# Nanobody variants against a ParE-like toxin domain-containing protein

The target was a ParE-like toxin domain-containing protein.

Target sequence: MSQRSQTLTEGLVAPVNVPEPYRRKAVRQLTLFRCGKNNFTRITANGADYLKIDIGLFWRLLSKNSGKDWELMTHERYSKAIWK

Starting nanobody, numbered sequentially along the chain: QWQLVESGGGLVQAGGSLRLSCTASGFTFSIYMMGWYRQTAGNEREWVAFIDPDGDLFYADSVKGRFTISRDNAKNTVYLQMNSLKPEDTAVYYCAAIYSGYGIYQRYWGQGTPVTVSS

A model of the two together, with the target as the first chain:
């Protein structure tokens, strides 16, 4: 069964069951990124050009299109997404 | 519609202080992240300071320890207290209001207030 997603803000999707503190923190960190804060890591392996923002120990924001669109995901799902 | 009106800019000698104000209307001030950018001629606006709805504070490295951002939700006003001013702080300072939530991202800009710091 596919996990349902929600749009937290323009250009940010997340699973519908993300706990509220992590949803709030993700929106805040993406807002700071958009305001010009260098709060991200660039991932360039295998011709990829992804951006990552850490949301605590177990959540990640990932952009596959240079910060235009973002997805909030668990660290485990993030690891699978970047090692393909 | 919405408005952001900056005030408090001017000419000040190095080492001096200024307090910028930005008064908002036309939106629910208390749920917006409020902040300040600055811009010098020929350059992009650079981030200076933000205060989120929860009261968390964020400063650019170049202003930490000298500038203090605060907000008064009852007056729909955000403040930037600028102490120990340096000539490199000379810029037009812009108020910004930013909302991110419920599928929406919005950023409003003020028209700017000039600050000149002379040596």
């Amino acid at each position: 069964m596919s996990q349902r997603s929600q749009t937290l803000t323009e250009g940010l999707v997340a699973p519908v069951n993300v706990p509220e503190p992590y949803r709030r923190k993700a929106v805040r960190q993406l807002t700071l990124f958009r305001c010009g804060k260098n709060n991200f890591t660039r991932i360039t392996a295998n011709g990829a050009d992804y951006l990552k923002i850490d949301i605590g120990l177990f959540w990640r924001l990932l952009s596959k299109n240079s910060g235009k669109d973002w997805e909030l995901m668990t660290h485990e799902r993030y690891s699978k997404a970047i090692w393909k | 519609q919405w408005q952001l009106v900056e005030s408090g800019g001017g000419l000040v000698q190095a080492g001096g202080s200024l307090r910028l104000s930005c008064t908002a209307s036309g939106f629910t001030f208390s749920i917006y992240m409020m902040g300040w950018y600055r811009q010098t001629a020929g350059n992009e606006r650079e981030w200076v300071a933000f205060i989120d709805p929860d009261g968390d504070l964020f400063y650019a490295d170049s202003v930490k320890g000298r500038f203090t951002i605060s907000r008064d939700n009852a007056k729909n006003t955000v403040y930037l207290q600028m102490n120990s001013l340096k000539p490199e702080d000379t810029a037009v300072y812009y108020c910004a209001a930013i909302y991110s939530g419920y599928g929406i991202y919005q950023r409003y800009w003020g028209q700017g207030t000039p600050v000149t710091v002379s040596s």

All structures and binding effects described here were computed rather than measured, and may be mistaken.

## Phe58 to Thr

Mutating Phe58 to Thr in the binder's CDR2 raised predicted affinity, and this candidate became the current lead. The phenyl ring had rested against target Arg28 and Leu32. Threonine instead hydrogen-bonded to Arg28 and lay against target Lys37, while binder Phe50 picked up the contact with Leu32. The gain may reflect a polar bond added without leaving Leu32 uncovered.

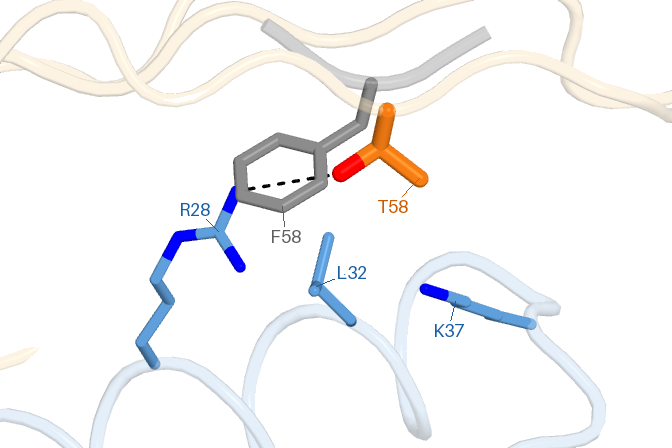
Phe58 to Thr, with the old side chain in gray, the new one in orange, and target Arg28, Leu32 and Lys37 in blue. Throughout, dashed lines are the polar contacts of just the one model drawn; the discussion ignores those that don't recur across predictions.

## Leu57 to Arg

With Leu57 changed to Arg in CDR2, computed binding went down. Leucine had only grazed target Arg28, and arginine found no lasting partner on the target. So small a change in contacts did not explain the loss, and Leu57 was kept.

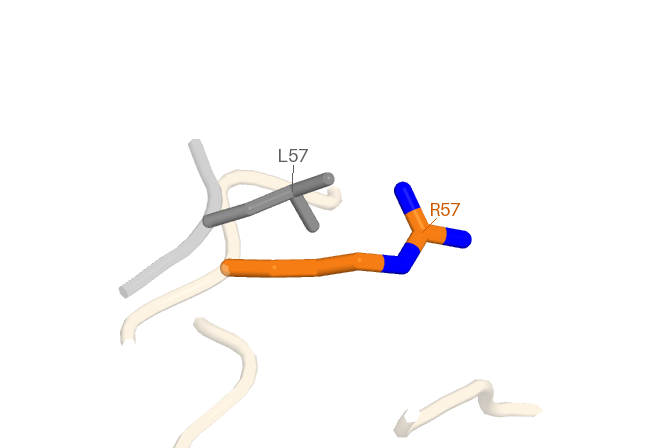
Leu57 to Arg, with no target residue near enough to be drawn.

## Ser100 to Asn, Gly103 to Ile and Arg107 to Trp

The CDR3 mutations Ser100 to Asn, Gly103 to Ile and Arg107 to Trp together caused a large predicted loss. In the current lead, Ser100 hydrogen-bonded to target Thr9 and Thr31, Gly103 skimmed the target segment from Thr7 to Glu10, and Arg107 brushed target Arg34 and Cys35. The candidate could not be placed reliably on the target, so its contacts were unknown. Added bulk may have crowded the loop, but no single mutation could be blamed.

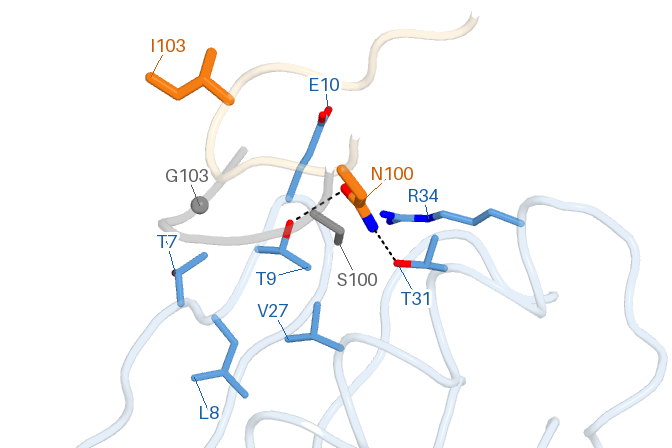
Ser100 to Asn and Gly103 to Ile, with target Thr7 to Glu10, Val27, Thr31 and Arg34.

## Asp54 to Tyr, Ile98 to Phe and Gly101 to His

Combining Asp54 to Tyr in CDR2 with Ile98 to Phe and Gly101 to His in CDR3 made a much poorer predicted binder. Ile98 had sat against target Cys35, while Asp54 had marginal contact with target Arg24, as did Gly101 with target Leu8 and Thr9. Each replacement introduced a ring that may have been hard to accommodate, although the modelled complex was too uncertain to show this.

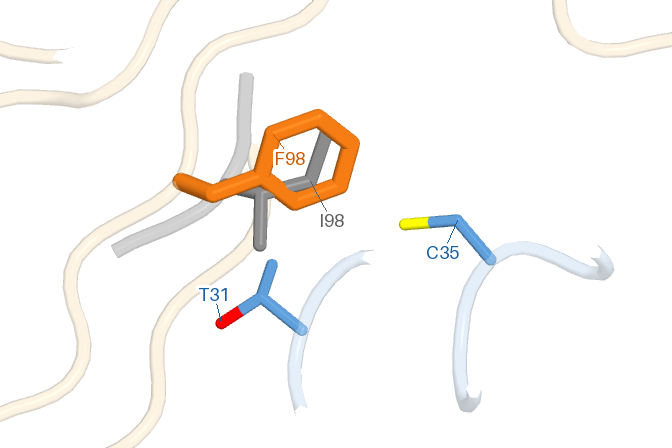
Ile98 to Phe, with target Thr31 and Cys35.

## Leu57 to Ile, Gly101 to Ala and Gly103 to Arg

Predicted affinity fell when Leu57 to Ile, Gly101 to Ala and Gly103 to Arg were made together. The original residues had touched the target only lightly, Leu57 at Arg28 and the glycines within the stretch from Thr7 to Glu10. No dependable binding geometry emerged. Glycine permits backbone shapes and close approaches that other residues resist, which CDR3 may have needed here.

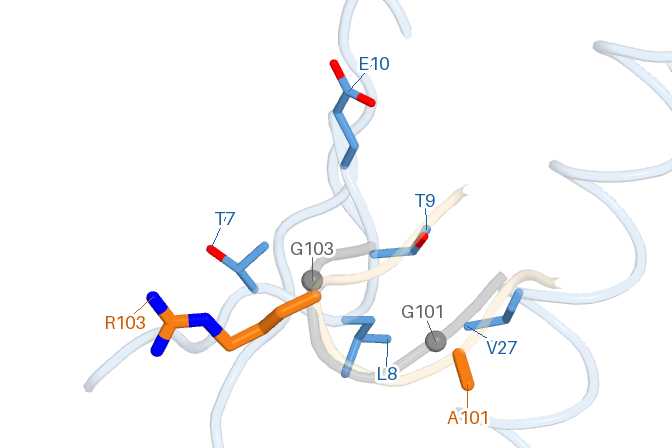
Gly103 to Arg and Gly101 to Ala, with target Thr7 to Glu10 and Val27.

## Met33 to His, Asp54 to Ala and Leu57 to Asp

The set of Met33 to His, Asp54 to Ala and Leu57 to Asp was predicted to weaken binding. Met33 in CDR1 had nestled against target Thr31 and Leu32, whereas the two CDR2 residues were peripheral. Losing methionine's nonpolar contact was a plausible cause, but the mutations were not separated and the candidate's position on the target was unresolved.

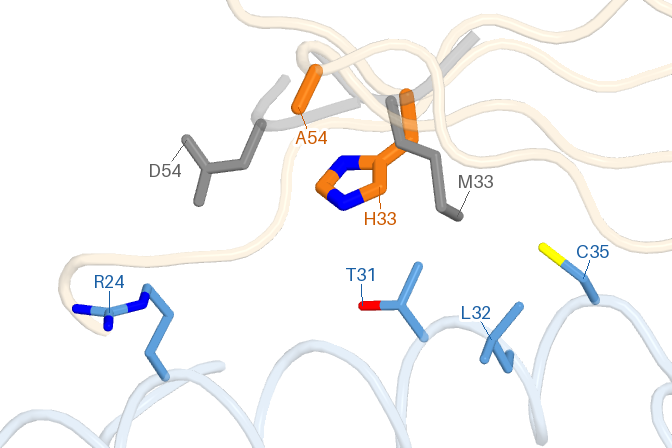
Met33 to His and Asp54 to Ala, with target Arg24, Thr31, Leu32 and Cys35.

## Asp52 to Tyr, Asp56 to Thr and Ser100 to Leu

Asp52 to Tyr, Asp56 to Thr and Ser100 to Leu together sent computed binding sharply down. Both CDR2 aspartates had formed salt bridges with target Arg28, and Ser100 had hydrogen-bonded to target Thr9 and Thr31. Removing the negative charges around Arg28 probably contributed, though there was no trustworthy model of the new complex to support this.

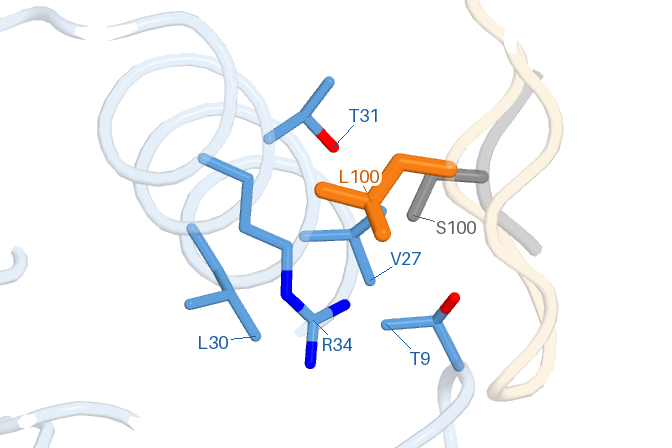
Ser100 to Leu, laid onto the current lead's pose, with target Thr9, Val27, Leu30, Thr31 and Arg34.

## Asp56 to Glu

Changing Asp56 to Glu in CDR2 gave a predicted gain, and the mutation joined Thr58 in the current lead. Glutamate preserved the salt bridge with target Arg28 and also lay against that residue, as binder Asp52 now did. The extra methylene may have let the acidic pair fit more closely around the arginine at no cost in charge.

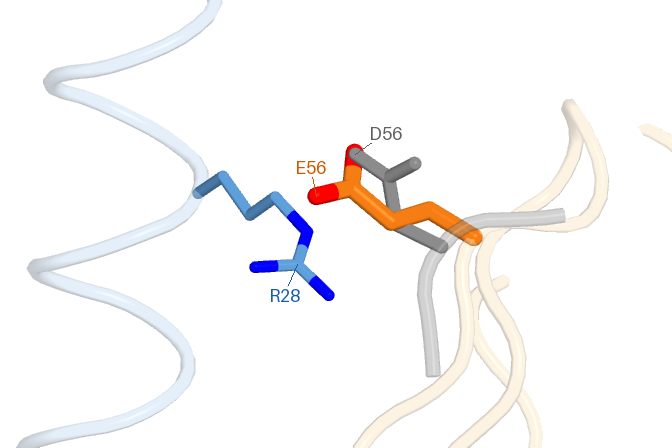
Asp56 to Glu, with target Arg28.

## Tyr105 to His

The CDR3 mutation Tyr105 to His produced a poorer predicted binder. Histidine still leaned on target Arg34, as tyrosine had. However, binder Ser100 lost its hydrogen bond to target Thr9, and binder Gly103 lost its backbone bonds with target Leu8 and Glu10. The smaller, more polar ring may have supported the rest of the loop less well.

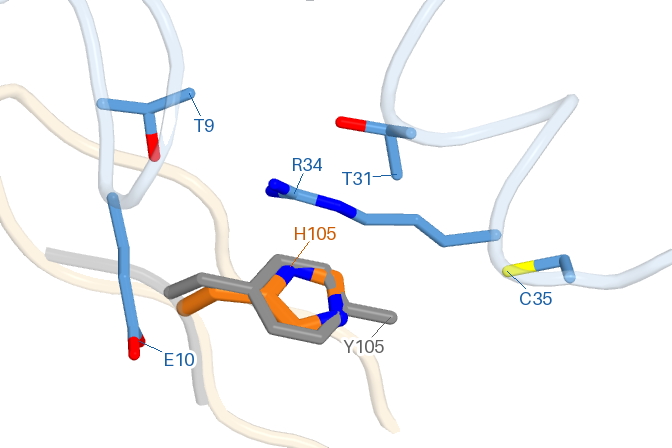
Tyr105 to His, with target Thr9, Glu10, Thr31, Arg34 and Cys35.

## Ile98 to Val, Ser100 to Ile and Tyr105 to Phe

With Ile98 to Val, Ser100 to Ile and Tyr105 to Phe in CDR3, predicted affinity rose greatly, and all three were carried into the current lead. Val98 retained the contact with target Cys35. Ile100 exchanged serine's hydrogen bonds for packing against target Arg28 and Thr31, and Phe105 reached Thr31 as well as target Arg34.

Nearby, binder Tyr102 gave up its backbone bond with target Leu8 but gained packing against Leu8 and Arg23 and a hydrogen bond to target Glu20. Binder Met33 lost contact with Thr31. A more hydrophobic face against the target helix, together with a repositioned Tyr102, could explain the gain, which belonged to the set as a whole.

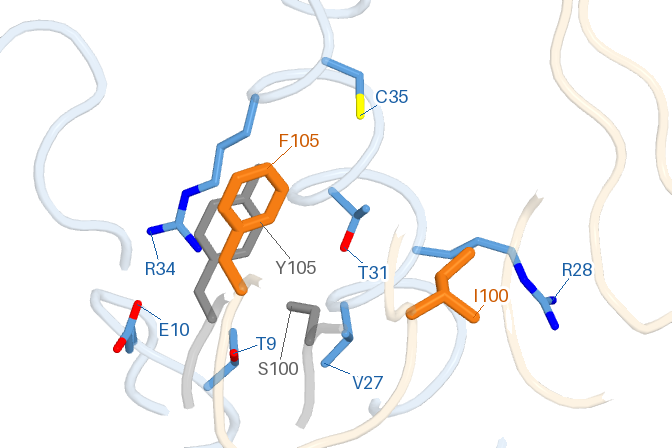
Tyr105 to Phe and Ser100 to Ile, with target residues including Val27, Arg28, Thr31 and Arg34.

## Gly103 to Tyr, Ile104 to Thr and Phe105 to Asp

A candidate carrying Gly103 to Tyr, Ile104 to Thr and Phe105 to Asp showed a large predicted loss. The backbone of Gly103 and Ile104 had hydrogen-bonded to target Leu8, Thr9 and Glu10. In place of those bonds, Tyr103 contacted target Glu10 and Arg34, and Thr104 met Arg34. Asp105 held no stable contact where phenylalanine had covered target Thr31 and Arg34. Binder Tyr102 also left target Glu20, Arg23 and Val27, suggesting that the loop had shifted.

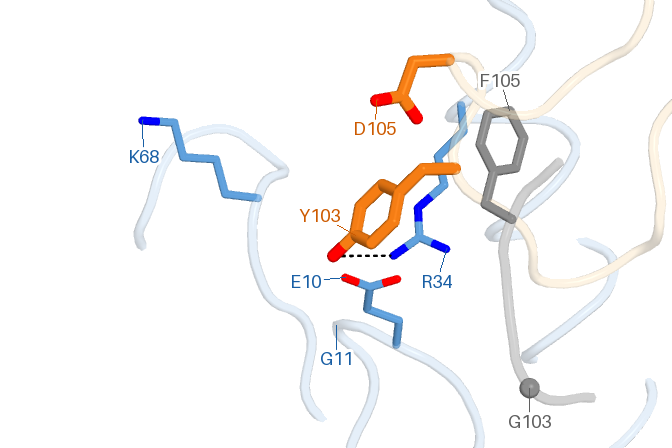
Gly103 to Tyr and Phe105 to Asp, with the old binder laid onto the new pose beside target Glu10, Gly11, Arg34 and Lys68.

## Thr58 to Asp, Ile100 to Ala and Ile104 to Ser

Together, Thr58 to Asp, Ile100 to Ala and Ile104 to Ser were predicted to weaken binding substantially. Asp58 formed salt bridges with target Arg28 and Lys37, but Ala100 scarcely reached the helix that isoleucine had pressed against. Ser104 kept the backbone bond to target Thr9 while losing the packing against Glu10, and binder Tyr102 parted from target Glu20, Arg23 and Val27. The new charge pairs apparently could not offset the lost CDR3 packing.

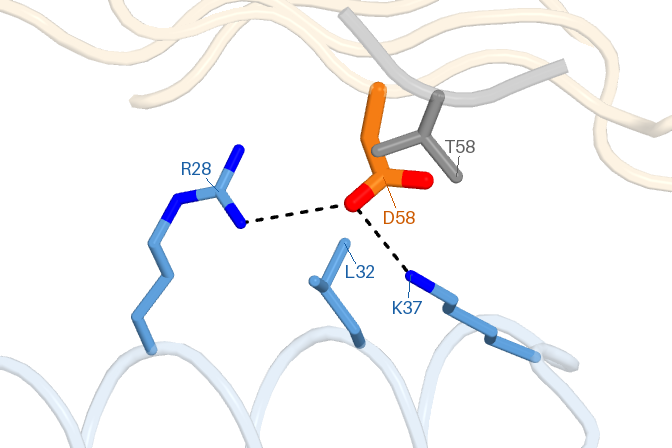
Thr58 to Asp, with target Arg28, Leu32 and Lys37.

## Val98 to Ala, Ile100 to Gln and Gly103 to Asn

After Val98 to Ala, Ile100 to Gln and Gly103 to Asn, computed binding went down steeply. Ala98 had little contact left with target Cys35, and Asn103 lacked glycine's backbone bonds with target Leu8 and Glu10. Gln100 hydrogen-bonded to target Thr9 and Arg34 but no longer met Arg28. Elsewhere, binder Trp47 lost its hold on target Gly36, and binder Tyr102 its bond to target Glu20. The new polar contacts seemed a poor exchange for the earlier fit.

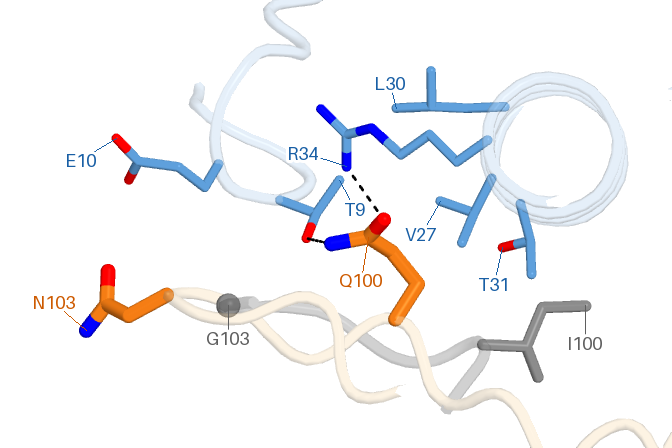
Ile100 to Gln and Gly103 to Asn, with the old binder laid onto the new pose beside target Thr9, Glu10, Val27, Leu30, Thr31 and Arg34.

## Tyr102 to Glu

Mutating Tyr102 to Glu in CDR3 left predicted affinity about the same, and the current lead was retained. Tyrosine had lain against target Leu8, Arg23 and Val27, hydrogen-bonding to Glu20 and the backbone of Arg24. Glutamate kept the Leu8 contact and formed a salt bridge with Arg23, while binder Gly103 lost its backbone bond with target Glu10. The charge pair may have roughly compensated for these losses.

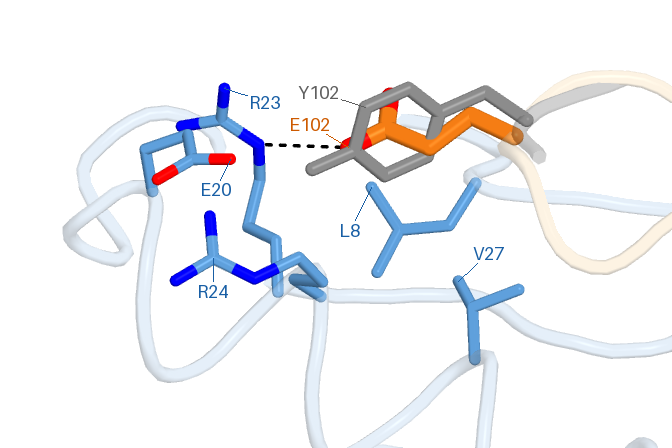
Tyr102 to Glu, with target Leu8, Glu20, Arg23, Arg24 and Val27.

## Met33 to Gln

Met33 to Gln in CDR1 yielded a far poorer predicted binder. Methionine had rested on target Leu32, and the glutamine candidate could not be positioned with confidence. Because the two side chains are similar in size, polarity was the likelier problem, consistent with the earlier candidate containing His33.

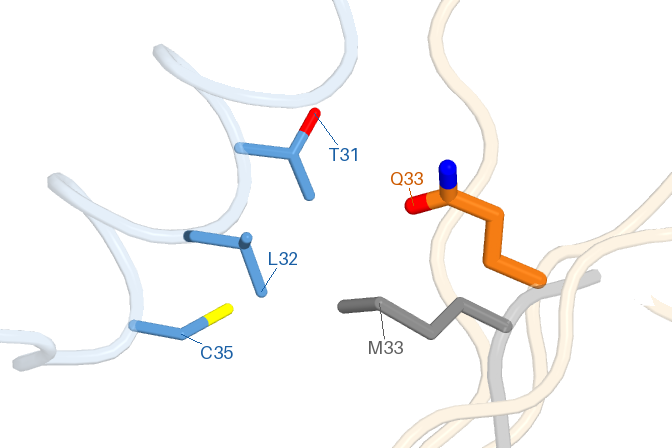
Met33 to Gln, with target Thr31, Leu32 and Cys35.

## Gly103 to Trp

When Gly103 was changed to Trp in CDR3, predicted affinity fell. The backbone hydrogen bond with target Leu8 survived, but the one with target Glu10 did not. A side chain here may hinder close pairing of the two backbones, which would fit the losses in every combination that replaced this glycine.

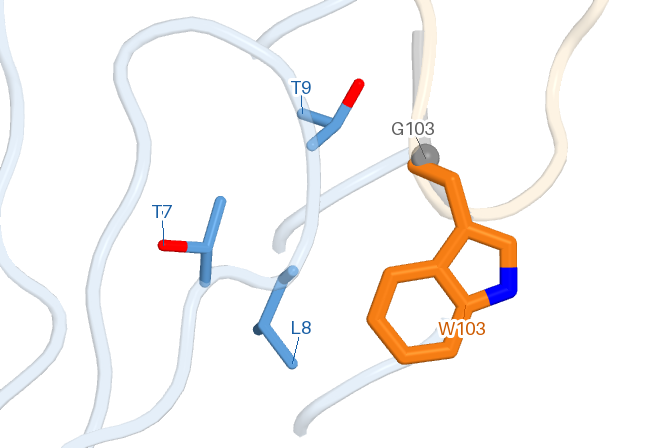
Gly103 to Trp, with target Thr7, Leu8 and Thr9.

## Tyr102 to Leu

Tyr102 to Leu was predicted to weaken binding greatly. Leucine kept only the contact with target Leu8, giving up the packing against target Arg23 and Val27 and the hydrogen bonds to Glu20 and Arg24. Since glutamate had been tolerated, the position appeared to need a polar link to the target helix more than an aromatic ring.

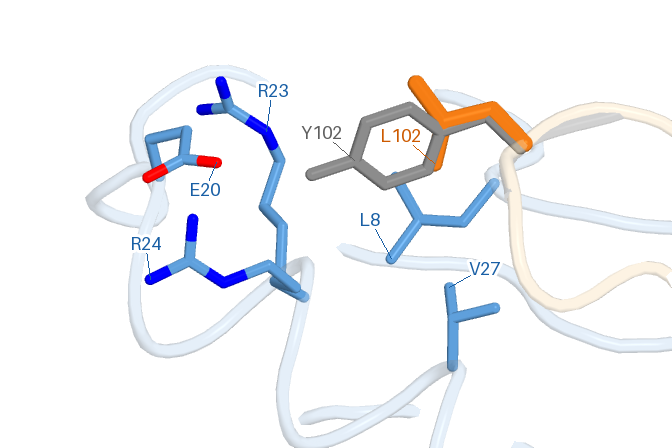
Tyr102 to Leu, with target Leu8, Glu20, Arg23, Arg24 and Val27.

## The final design and what the target favors

The best candidate combined Asp56 to Glu, Phe58 to Thr, Ile98 to Val, Ser100 to Ile and Tyr105 to Phe. It was a far better predicted binder than the starting nanobody, with a confidently modelled interface.

Final sequence: QWQLVESGGGLVQAGGSLRLSCTASGFTFSIYMMGWYRQTAGNEREWVAFIDPDGELTYADSVKGRFTISRDNAKNTVYLQMNSLKPEDTAVYYCAAVYIGYGIFQRYWGQGTPVTVSS

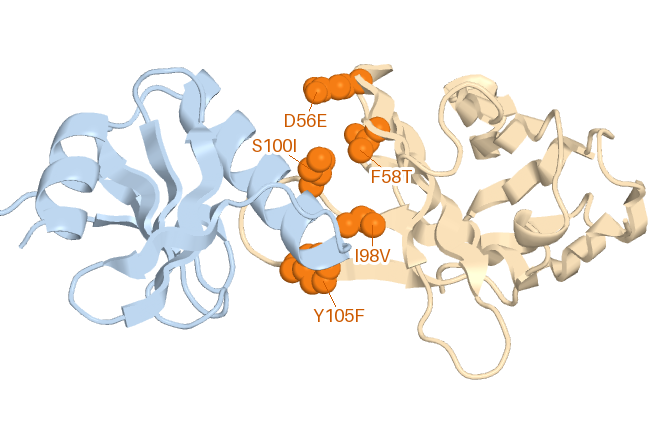
The final complex, with the target in pale blue, the binder in pale orange and the side chains that differ from the start as orange spheres.

The predictions favored hydrophobic cover for the target helix from Arg28 to Cys35, supplied by binder Met33, Phe50, Val98, Ile100 and Phe105. They also favored acidic residues near target Arg28. Binder Asp52 held a salt bridge there, and Glu56 helped when introduced, although its own bridge was not evident in the final model. At the helix end, framework Tyr37 and Trp47 bonded to the backbone of target Cys35 and Gly36, respectively, and the binder's small, polar Thr58 met target Lys37.

Along target Leu8 to Glu10, the predictions favored backbone hydrogen bonds from binder Gly103 and Ile104. Binder position 102 did best with a side chain able to make a polar contact with the helix, either tyrosine or glutamate. Single mutations argued against Gln33, Arg57, Leu102, Trp103 and His105 in the binder. Less directly, the combined mutations argued against removing the acids at positions 52 and 56, replacing the glycines at 101 and 103, or trading CDR3's hydrophobic side chains for very small or polar ones.